Side-chain edits in a nanobody against ribosomal protein L33

The target is bacterial 50S ribosomal protein L33, a component of the large ribosomal subunit. Its binding site is made of strands and adjoining loops, where aromatic and other nonpolar side chains lie among lysines and arginines.

Target sequence: MIEFYDVKSRSKVKVPEANIVKKKTTRKTKSGATQTRYQFVAEYNGMKLFKFINEETFNKATDIKEGK

Starting nanobody (VHH): ELQLVESGGGLVQAGGSLTVSCAASGFLGDIVFWGWSRQAPGKERELVAGIYDDGYIFYADTVKGRFTISRDNAKNTLYLQMNSLKPEDTAMYYCARLDYDSSTGESKPYWGQGTQVTVSG

In silico complex, binder last:
């Protein structure tokens, strides 16, 4: 179970790993530097939930499918 | 600290249109979610519309096709265009935001004080 904040219920909720994908995206910052961002993304009660994570957490989450 | 200030509420006749705005200041984090909730007298607060980090847009079924959410990044302002208003849309409209702060590794919710929208029949 991974904890997310759900704006709809205004509370923290726990989502099973089976309903979560992990994502790695790259963007340029305002200064022009390349930034890599890591997230867990969940479907919960018809909503998308997002949680930013660090690279270590992304790499250790081998049981979580990588999404696009 | 992030501050959210709503404006643009008022009295409007049924069938009319109104746009409410939410100006953000003191912003330092990445936006996870930015949207609108509303609370009618005697009812629970409900999420009306929102924009997520990946650009996905949520609308409550009760407002689909009538309300349009948008944001202006240059002005740090979120808008909700409300068309075909009904007396049932009468509520206090609250701006809501979830920001990620990379220095703490946490996402933190923020709420405005609200702007009243009253729809008369």
């Amino acid at each position: 179970m991974i904890e997310f904040y759900d704006v709809k219920s205004r509370s923290k909720v726990k989502v099973p790993e089976a309903n979560i994908v992990k994502k790695k995206t790259t963007r340029k910052t305002k200064s022009g530097a390349t930034q890599t961002r890591y997230q867990f993304v969940a479907e919960y009660n018809g909503m998308k939930l997002f949680k930013f994570i660090n690279e270590e957490t992304f790499n250790k989450a081998t049981d979580i499918k990588e999404g696009k | 600290e992030l501050q959210l200030v709503e404006s643009g509420g008022g009295l409007v006749q049924a069938g009319g249109s109104l746009t409410v705005s939410c100006a953000a200041s003191g912003f330092l984090g990445d936006i996870v979610f930015w949207g609108w909730s509303r609370q009618a007298p005697g009812k629970e607060r409900e999420l009306v519309a929102g924009i997520y980090d990946d650009g996905y847009i949520f609308y409550a079924d009760t407002v689909k096709g009538r309300f349009t959410i948008s944001r202006d990044n240059a002005k740090n302002t979120l808008y909700l265009q409300m068309n075909s208003l009904k007396p049932e849309d009468t509520a206090m409209y609250y701006c809501a935001r979830l920001d990620y702060d990379s220095s703490t590794g946490e996402s933190k919710p923020y709420w405005g004080q609200g702007t009243q929208v009253t729809v008369s029949g």

Residues are numbered sequentially along each chain, not by an antibody convention. All structures and binding effects described here come from prediction rather than measurement.

At the start, the binder's three variable loops, CDR1 to CDR3, cover target Tyr5, Val7, Phe50 and Phe52, while its framework meets target Lys8, Arg10 and Met47. Each step edits the reference, the best binder so far, and is compared with it. Edits carry forward only when a variant becomes the reference.

Step 1 changes phenylalanine 33 to tyrosine and tyrosine 52 to phenylalanine, and the variant ranks level with the reference. In CDR1, either ring rests on target Val7. In CDR2, removing the hydroxyl costs a hydrogen bond to the backbone of target Lys48, but the ring keeps target Phe50 and picks up Met47, which may compensate.

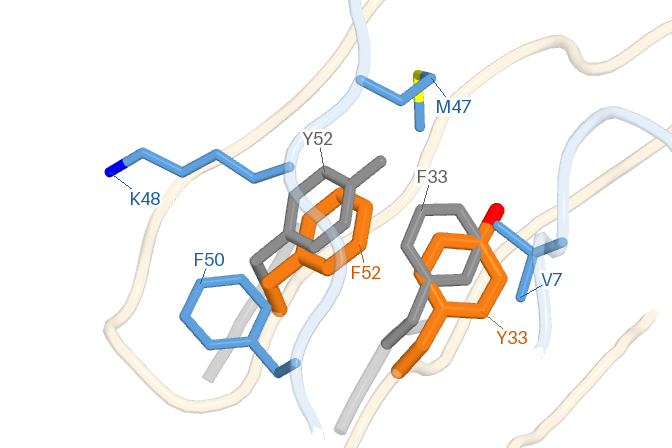
Tyrosine 52 to phenylalanine and phenylalanine 33 to tyrosine near target Val7, Met47, Lys48 and Phe50, with old side chains gray, new ones orange and target residues blue. These views use one predicted model apiece and draw its polar contacts as dashes; a bond that most other predictions lack is treated as absent in the text.

Step 2, aspartate 30 to tyrosine in CDR1, scores about the same as the reference. A salt bridge to target Arg27 gives way to packing against target Arg37 and Phe52, apparently an even trade.

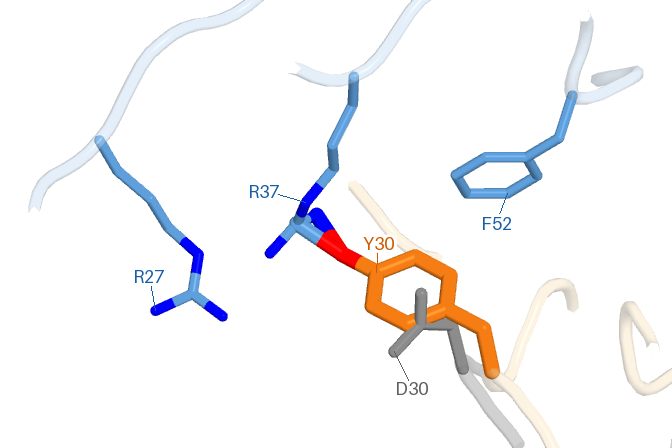
Aspartate 30 to tyrosine, with target Arg27, Arg37 and Phe52.

Step 3 takes both aspartate 53 and aspartate 54 to phenylalanine, with no clear change in predicted binding. These CDR2 residues give up salt bridges to target Arg37 and Lys48, and the rings spread over a patch that includes target Thr25, Phe50 and Phe52. The newly buried surface may just repay the lost charge pairs.

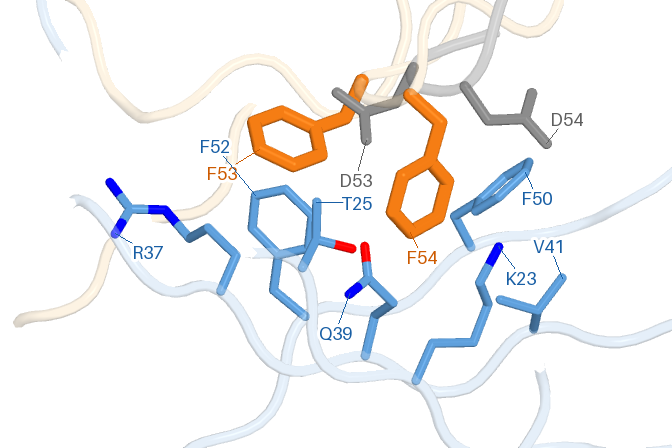
Aspartates 53 and 54 to phenylalanine, with target Lys23, Thr25, Arg37, Gln39, Phe50 and Phe52.

Step 4 combines aspartate 53 to phenylalanine with glycine 105 to aspartate. The variant ranks higher and becomes the reference. Binder Phe53 lies against target Gln39, Phe50 and Phe52, a setting suited to an aromatic ring, while binder Asp30 takes over the salt bridge to target Arg37. In CDR3, Asp105 only grazes target Phe52 and Asn54. The ring looks the likelier contributor, but neither edit is tested alone.

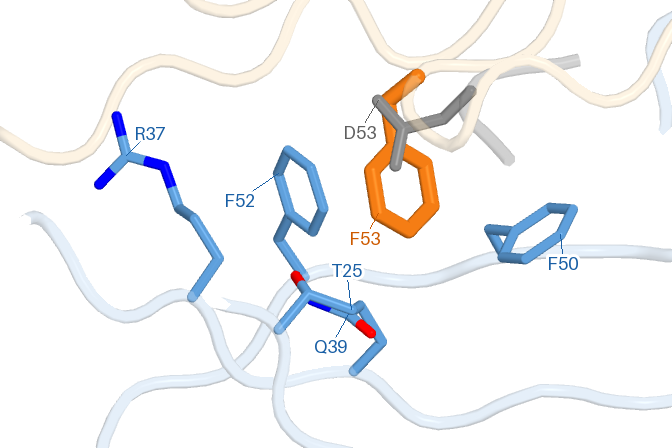
Aspartate 53 to phenylalanine, with target Arg37, Gln39, Phe50 and Phe52.

In step 5, tyrosine 52 to tryptophan and phenylalanine 58 to tyrosine leave the ranking essentially unchanged. The larger Trp52 reaches target Val7 and the stretch from Met47 to Phe50, but forfeits the hydrogen bond to the target backbone. Framework position 58 stays on target Met47. Touching more residues does not by itself improve a design.

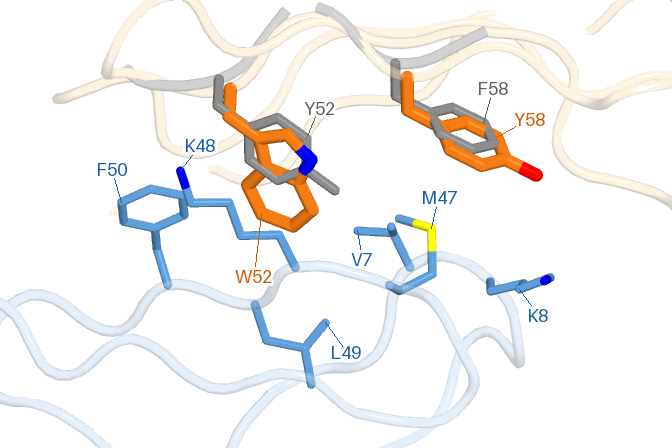
Tyrosine 52 to tryptophan and phenylalanine 58 to tyrosine, with target Val7, Met47, Lys48 and Phe50.

Step 6, leucine 98 to phenylalanine with tyrosine 100 to isoleucine, scores below the reference. Before the edits, these CDR3 residues cover nonpolar surface: Leu98 sits on target Tyr5 and Val7, and Tyr100 on target Phe52. The variant cannot be placed reliably on the target, so its contacts are unknown. Crowding at 98 and loss of the ring at 100 are both possible causes.

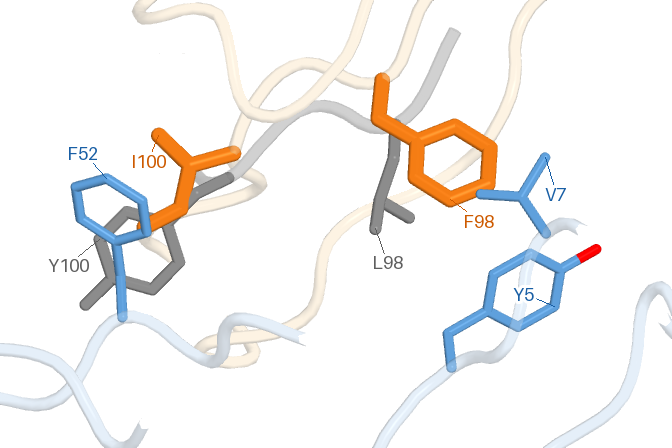
Leucine 98 to phenylalanine and tyrosine 100 to isoleucine, with target Tyr5, Val7 and Phe52.

Step 7 changes phenylalanine 33 to tyrosine and proline 109 to glycine, and is predicted to weaken binding. Binder Tyr33 still meets target Val7, but glycine in CDR3 loses proline's contact with target Tyr5, and binder Leu98 slips off Val7. A new hydrogen bond from binder Asp105 to target Asn54 does not rescue the variant. Since Tyr33 is tolerated in step 1, suspicion falls on glycine, which has no side chain to pack and may loosen the loop.

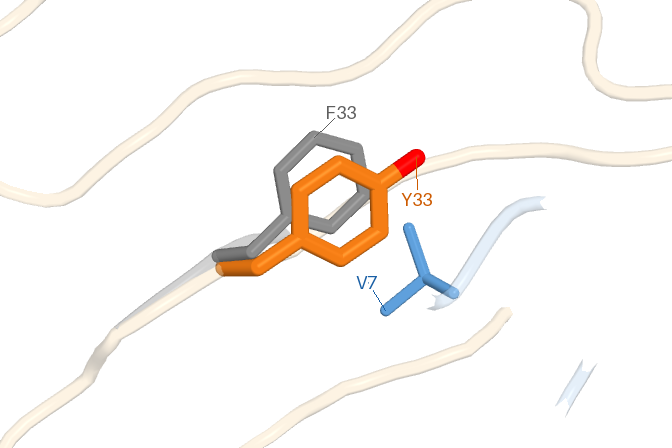
Phenylalanine 33 to tyrosine, with target Val7.

Step 8 returns phenylalanine 53 to aspartate and changes proline 109 to leucine. This variant ranks lower. It removes the ring that lies on target Phe50 and Phe52 and alters the residue covering target Tyr5. Its modelled placement is too uncertain to show which edit matters.

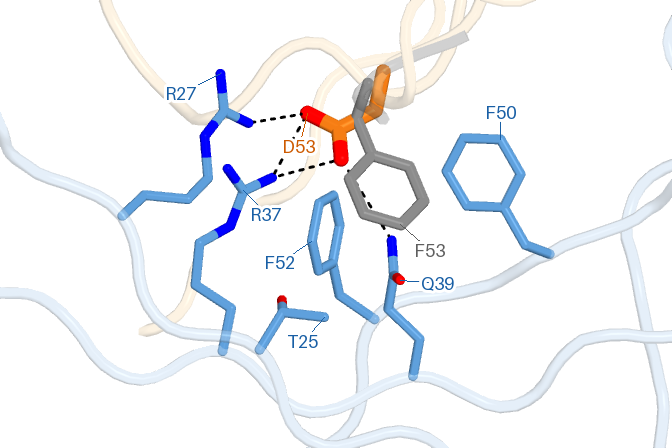
Phenylalanine 53 to aspartate, with target Arg37, Gln39, Phe50 and Phe52.

Step 9, valine 32 to isoleucine with tyrosine 52 to glutamate, scores above the reference and replaces it. In CDR1, Ile32 offers target Phe52 a slightly larger nonpolar group. Binder Glu52 preserves the hydrogen bond to the backbone of target Lys48 and lies along Lys48 and Phe50. Nearby, binder Phe33 gains target Met47, and binder Asp54 forms a salt bridge with Lys48. The benefit may come from this closer overall fit and cannot be assigned to either edit.

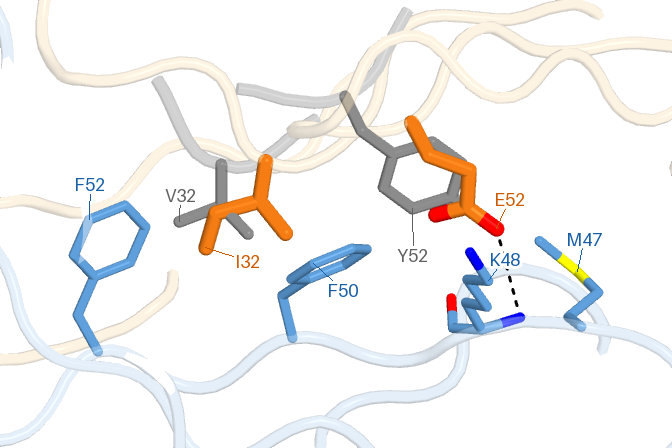
Tyrosine 52 to glutamate and valine 32 to isoleucine, with target Met47, Lys48, Phe50 and Phe52.

Step 10 makes one edit, serine 107 to asparagine, which is predicted to strengthen binding greatly and is carried forward. Serine at this CDR3 position has no lasting contact. Asparagine rests against target Lys51 and Phe52 and hydrogen bonds to the backbone of Phe52. Other binder residues gain too: Phe53 reaches target Thr25, Tyr100 meets target Arg37, and Asp105 bonds to the backbone of target Asn54. The longer, amide-bearing side chain plausibly fastens the loop to the target strand and so positions its neighbours.

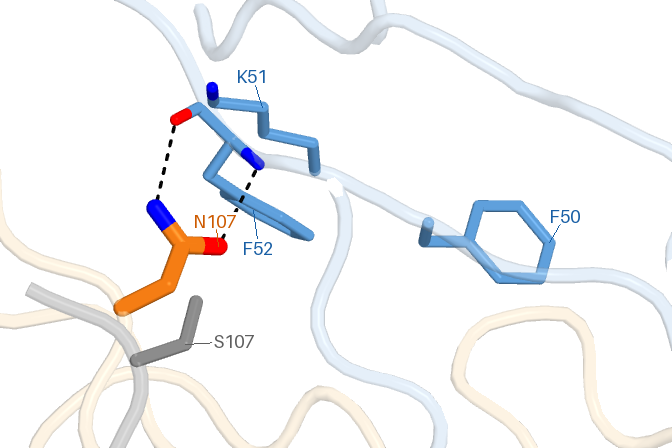
Serine 107 to asparagine, with target Phe50, Lys51 and Phe52.

With glutamate 52 to aspartate and serine 102 to threonine, step 11 ranks alongside the reference. The shorter acid keeps target Phe50 but loses Lys48, and Thr102 in CDR3 only brushes target Arg37, where serine makes a hydrogen bond. A new salt bridge from binder Asp54 to target Lys23 may offset these losses.

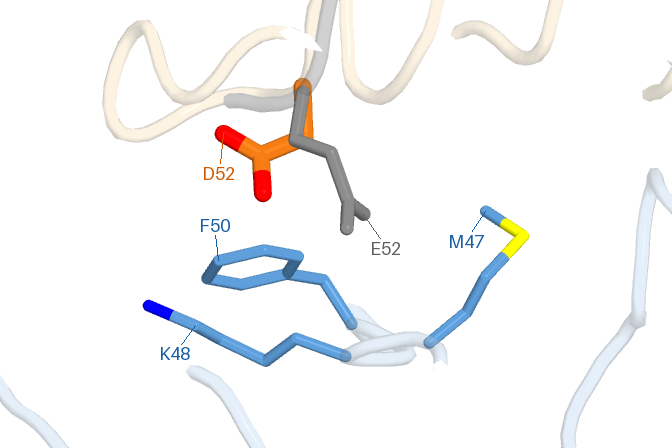
Glutamate 52 to aspartate, with target Met47, Lys48 and Phe50.

Step 12, proline 109 to isoleucine, leaves predicted binding about where it was. Both side chains cover target Tyr5, which suggests that nonpolar contact matters more here than proline's rigid ring.

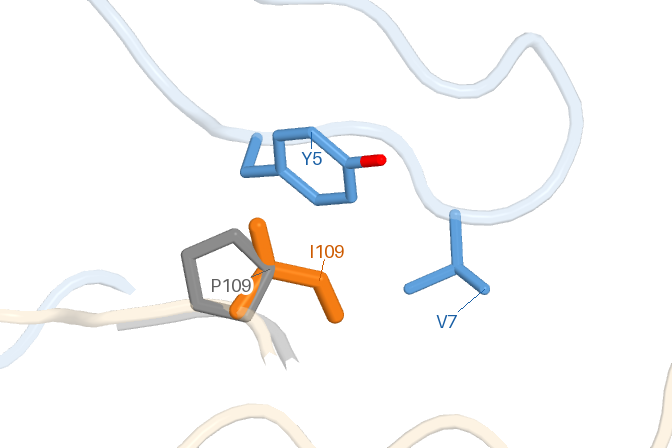
Proline 109 to isoleucine, with target Tyr5 and Val7.

Step 13 pairs glutamate 52 to phenylalanine with proline 109 to isoleucine, and scores on a par with the reference. Binder Ile109 again covers target Tyr5. The new ring exchanges target Lys48 for Met47 while keeping Phe50. Neither the charge nor the hydrogen bond at binder position 52 therefore appears essential.

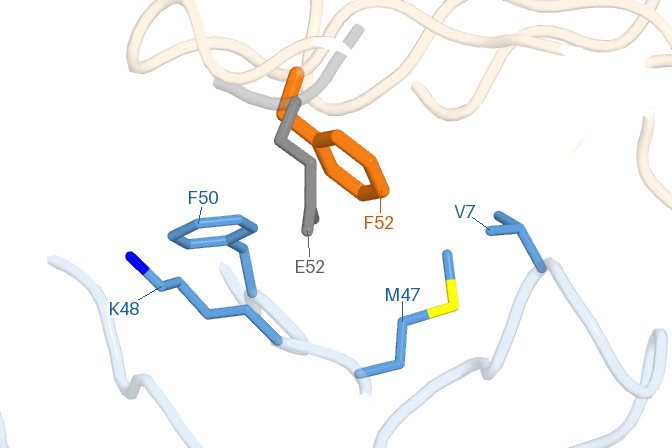
Glutamate 52 to phenylalanine, with target Val7, Met47, Lys48 and Phe50.

Step 14 changes glutamate 52 to aspartate alone, and the ranking holds steady. As in step 11, the bond to target Lys48 disappears and binder Asp54 pairs with target Lys23. The one contact shared by every side chain tried at binder position 52 is with target Phe50.

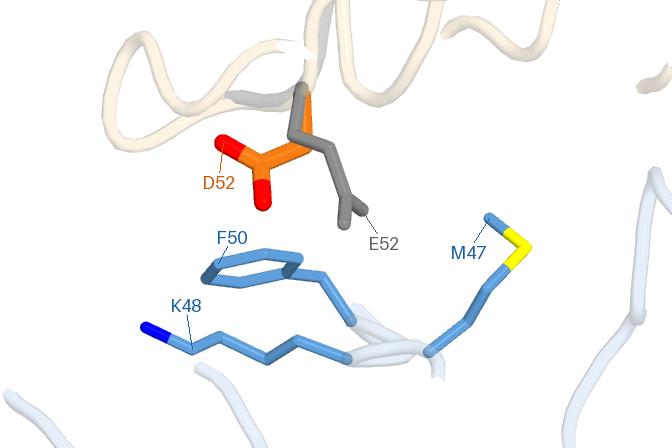
Glutamate 52 to aspartate, beside target Met47, Lys48 and Phe50.

In step 15, aspartate 30 to glutamine and phenylalanine 58 to tryptophan together rank lower. Neutral Gln30 touches target Phe52 but cannot keep the salt bridge to target Arg37, and Trp58 retains target Met47 while losing Lys8. Binder Tyr100 also leaves Arg37, and binder Asp105 loses its bond to the backbone of target Asn54. Either the missing charge or the bulkier framework ring could be responsible.

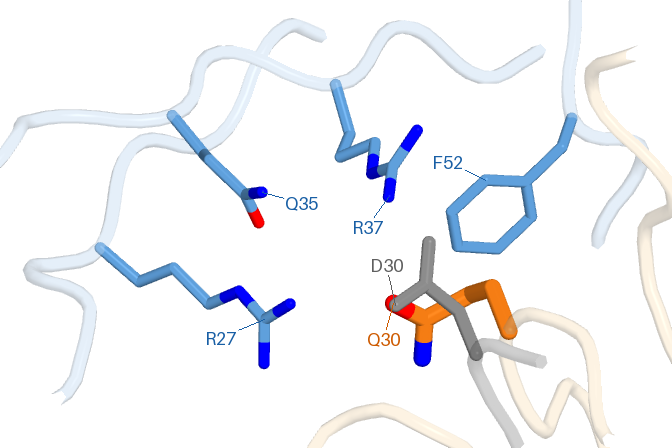
Aspartate 30 to glutamine, with target Arg27, Gln35, Arg37 and Phe52.

Step 16, serine 102 to aspartate with asparagine 107 to methionine, scores far below the reference. Binder Asp102 gains a salt bridge to target Arg37. Met107 still touches target Lys51, but has no amide and loses the bond to the backbone of target Phe52. Binder Asp105 also loses its hydrogen bonds to target Asn54, and binder Tyr100 leaves Arg37. Much of this reverses step 10, which points to the loss of Asn107, although Asp102 may contribute.

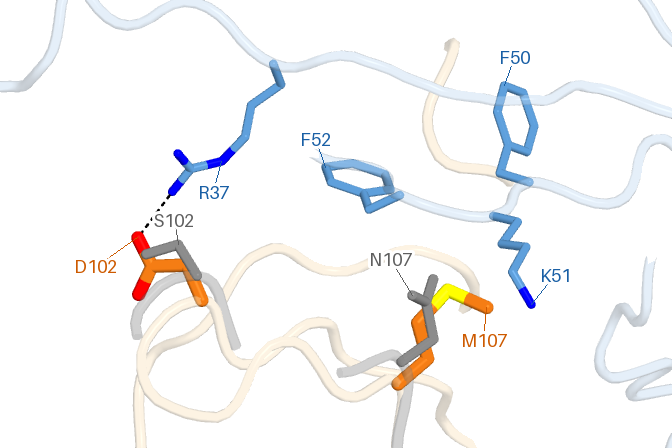
Asparagine 107 to methionine and serine 102 to aspartate, with target Arg37, Lys51 and Phe52.

Step 17 changes phenylalanine 58 to tyrosine and ranks about equal to the reference. Phenylalanine rests on target Lys8 and Met47, whereas tyrosine only skims Lys8. The contacts do not explain why this loss costs so little.

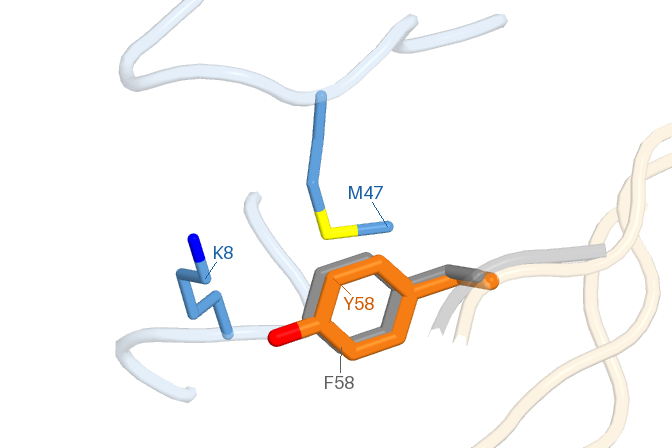
Phenylalanine 58 to tyrosine, with target Lys8 and Met47.

The best design is the reference set in step 10, which differs from the start by Ile32, Glu52, Phe53, Asp105 and Asn107. It ranks far higher than the starting nanobody, and its interface is predicted with moderate confidence.

Final nanobody: ELQLVESGGGLVQAGGSLTVSCAASGFLGDIIFWGWSRQAPGKERELVAGIEFDGYIFYADTVKGRFTISRDNAKNTLYLQMNSLKPEDTAMYYCARLDYDSSTDENKPYWGQGTQVTVSG

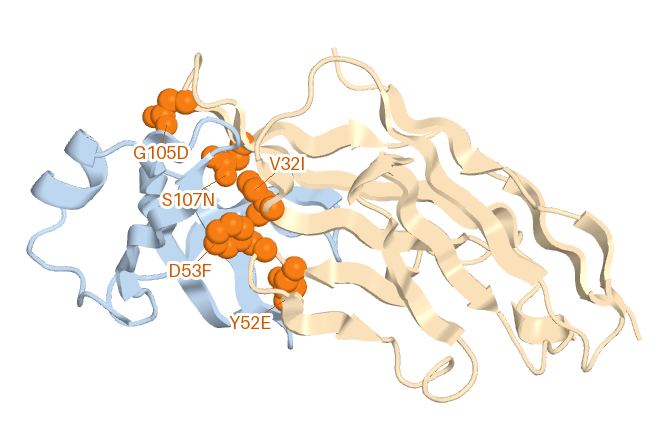
The whole final complex, with the target pale blue, the binder pale orange and the side chains that differ from the start as orange spheres.

Against this target, the predictions favor a binder that combines backbone hydrogen bonding with nonpolar cover. The clearest preference is for asparagine at binder position 107, bonded to the backbone of target Phe52, with binder Asp105 nearby on target Asn54. Around target Phe50 and Phe52, the favored design places aromatic residues at 53 and 100 and isoleucine at 32, though the evidence for these comes from paired edits. Binder Phe33, Leu98 and proline or isoleucine at 109 cover target Val7 and Tyr5, while acids at 30 and 54 pair with target Arg37 and Lys48. Binder position 52 accepts acidic or aromatic side chains, and 58 accepts phenylalanine or tyrosine.

The predictions weigh most heavily against methionine at binder position 107 together with aspartate at 102. They also disfavor the variants that carry glycine at 109, phenylalanine at 98 with isoleucine at 100, aspartate at 53 with leucine at 109, or glutamine at 30 with tryptophan at 58. Each of these warnings rests on two edits made together.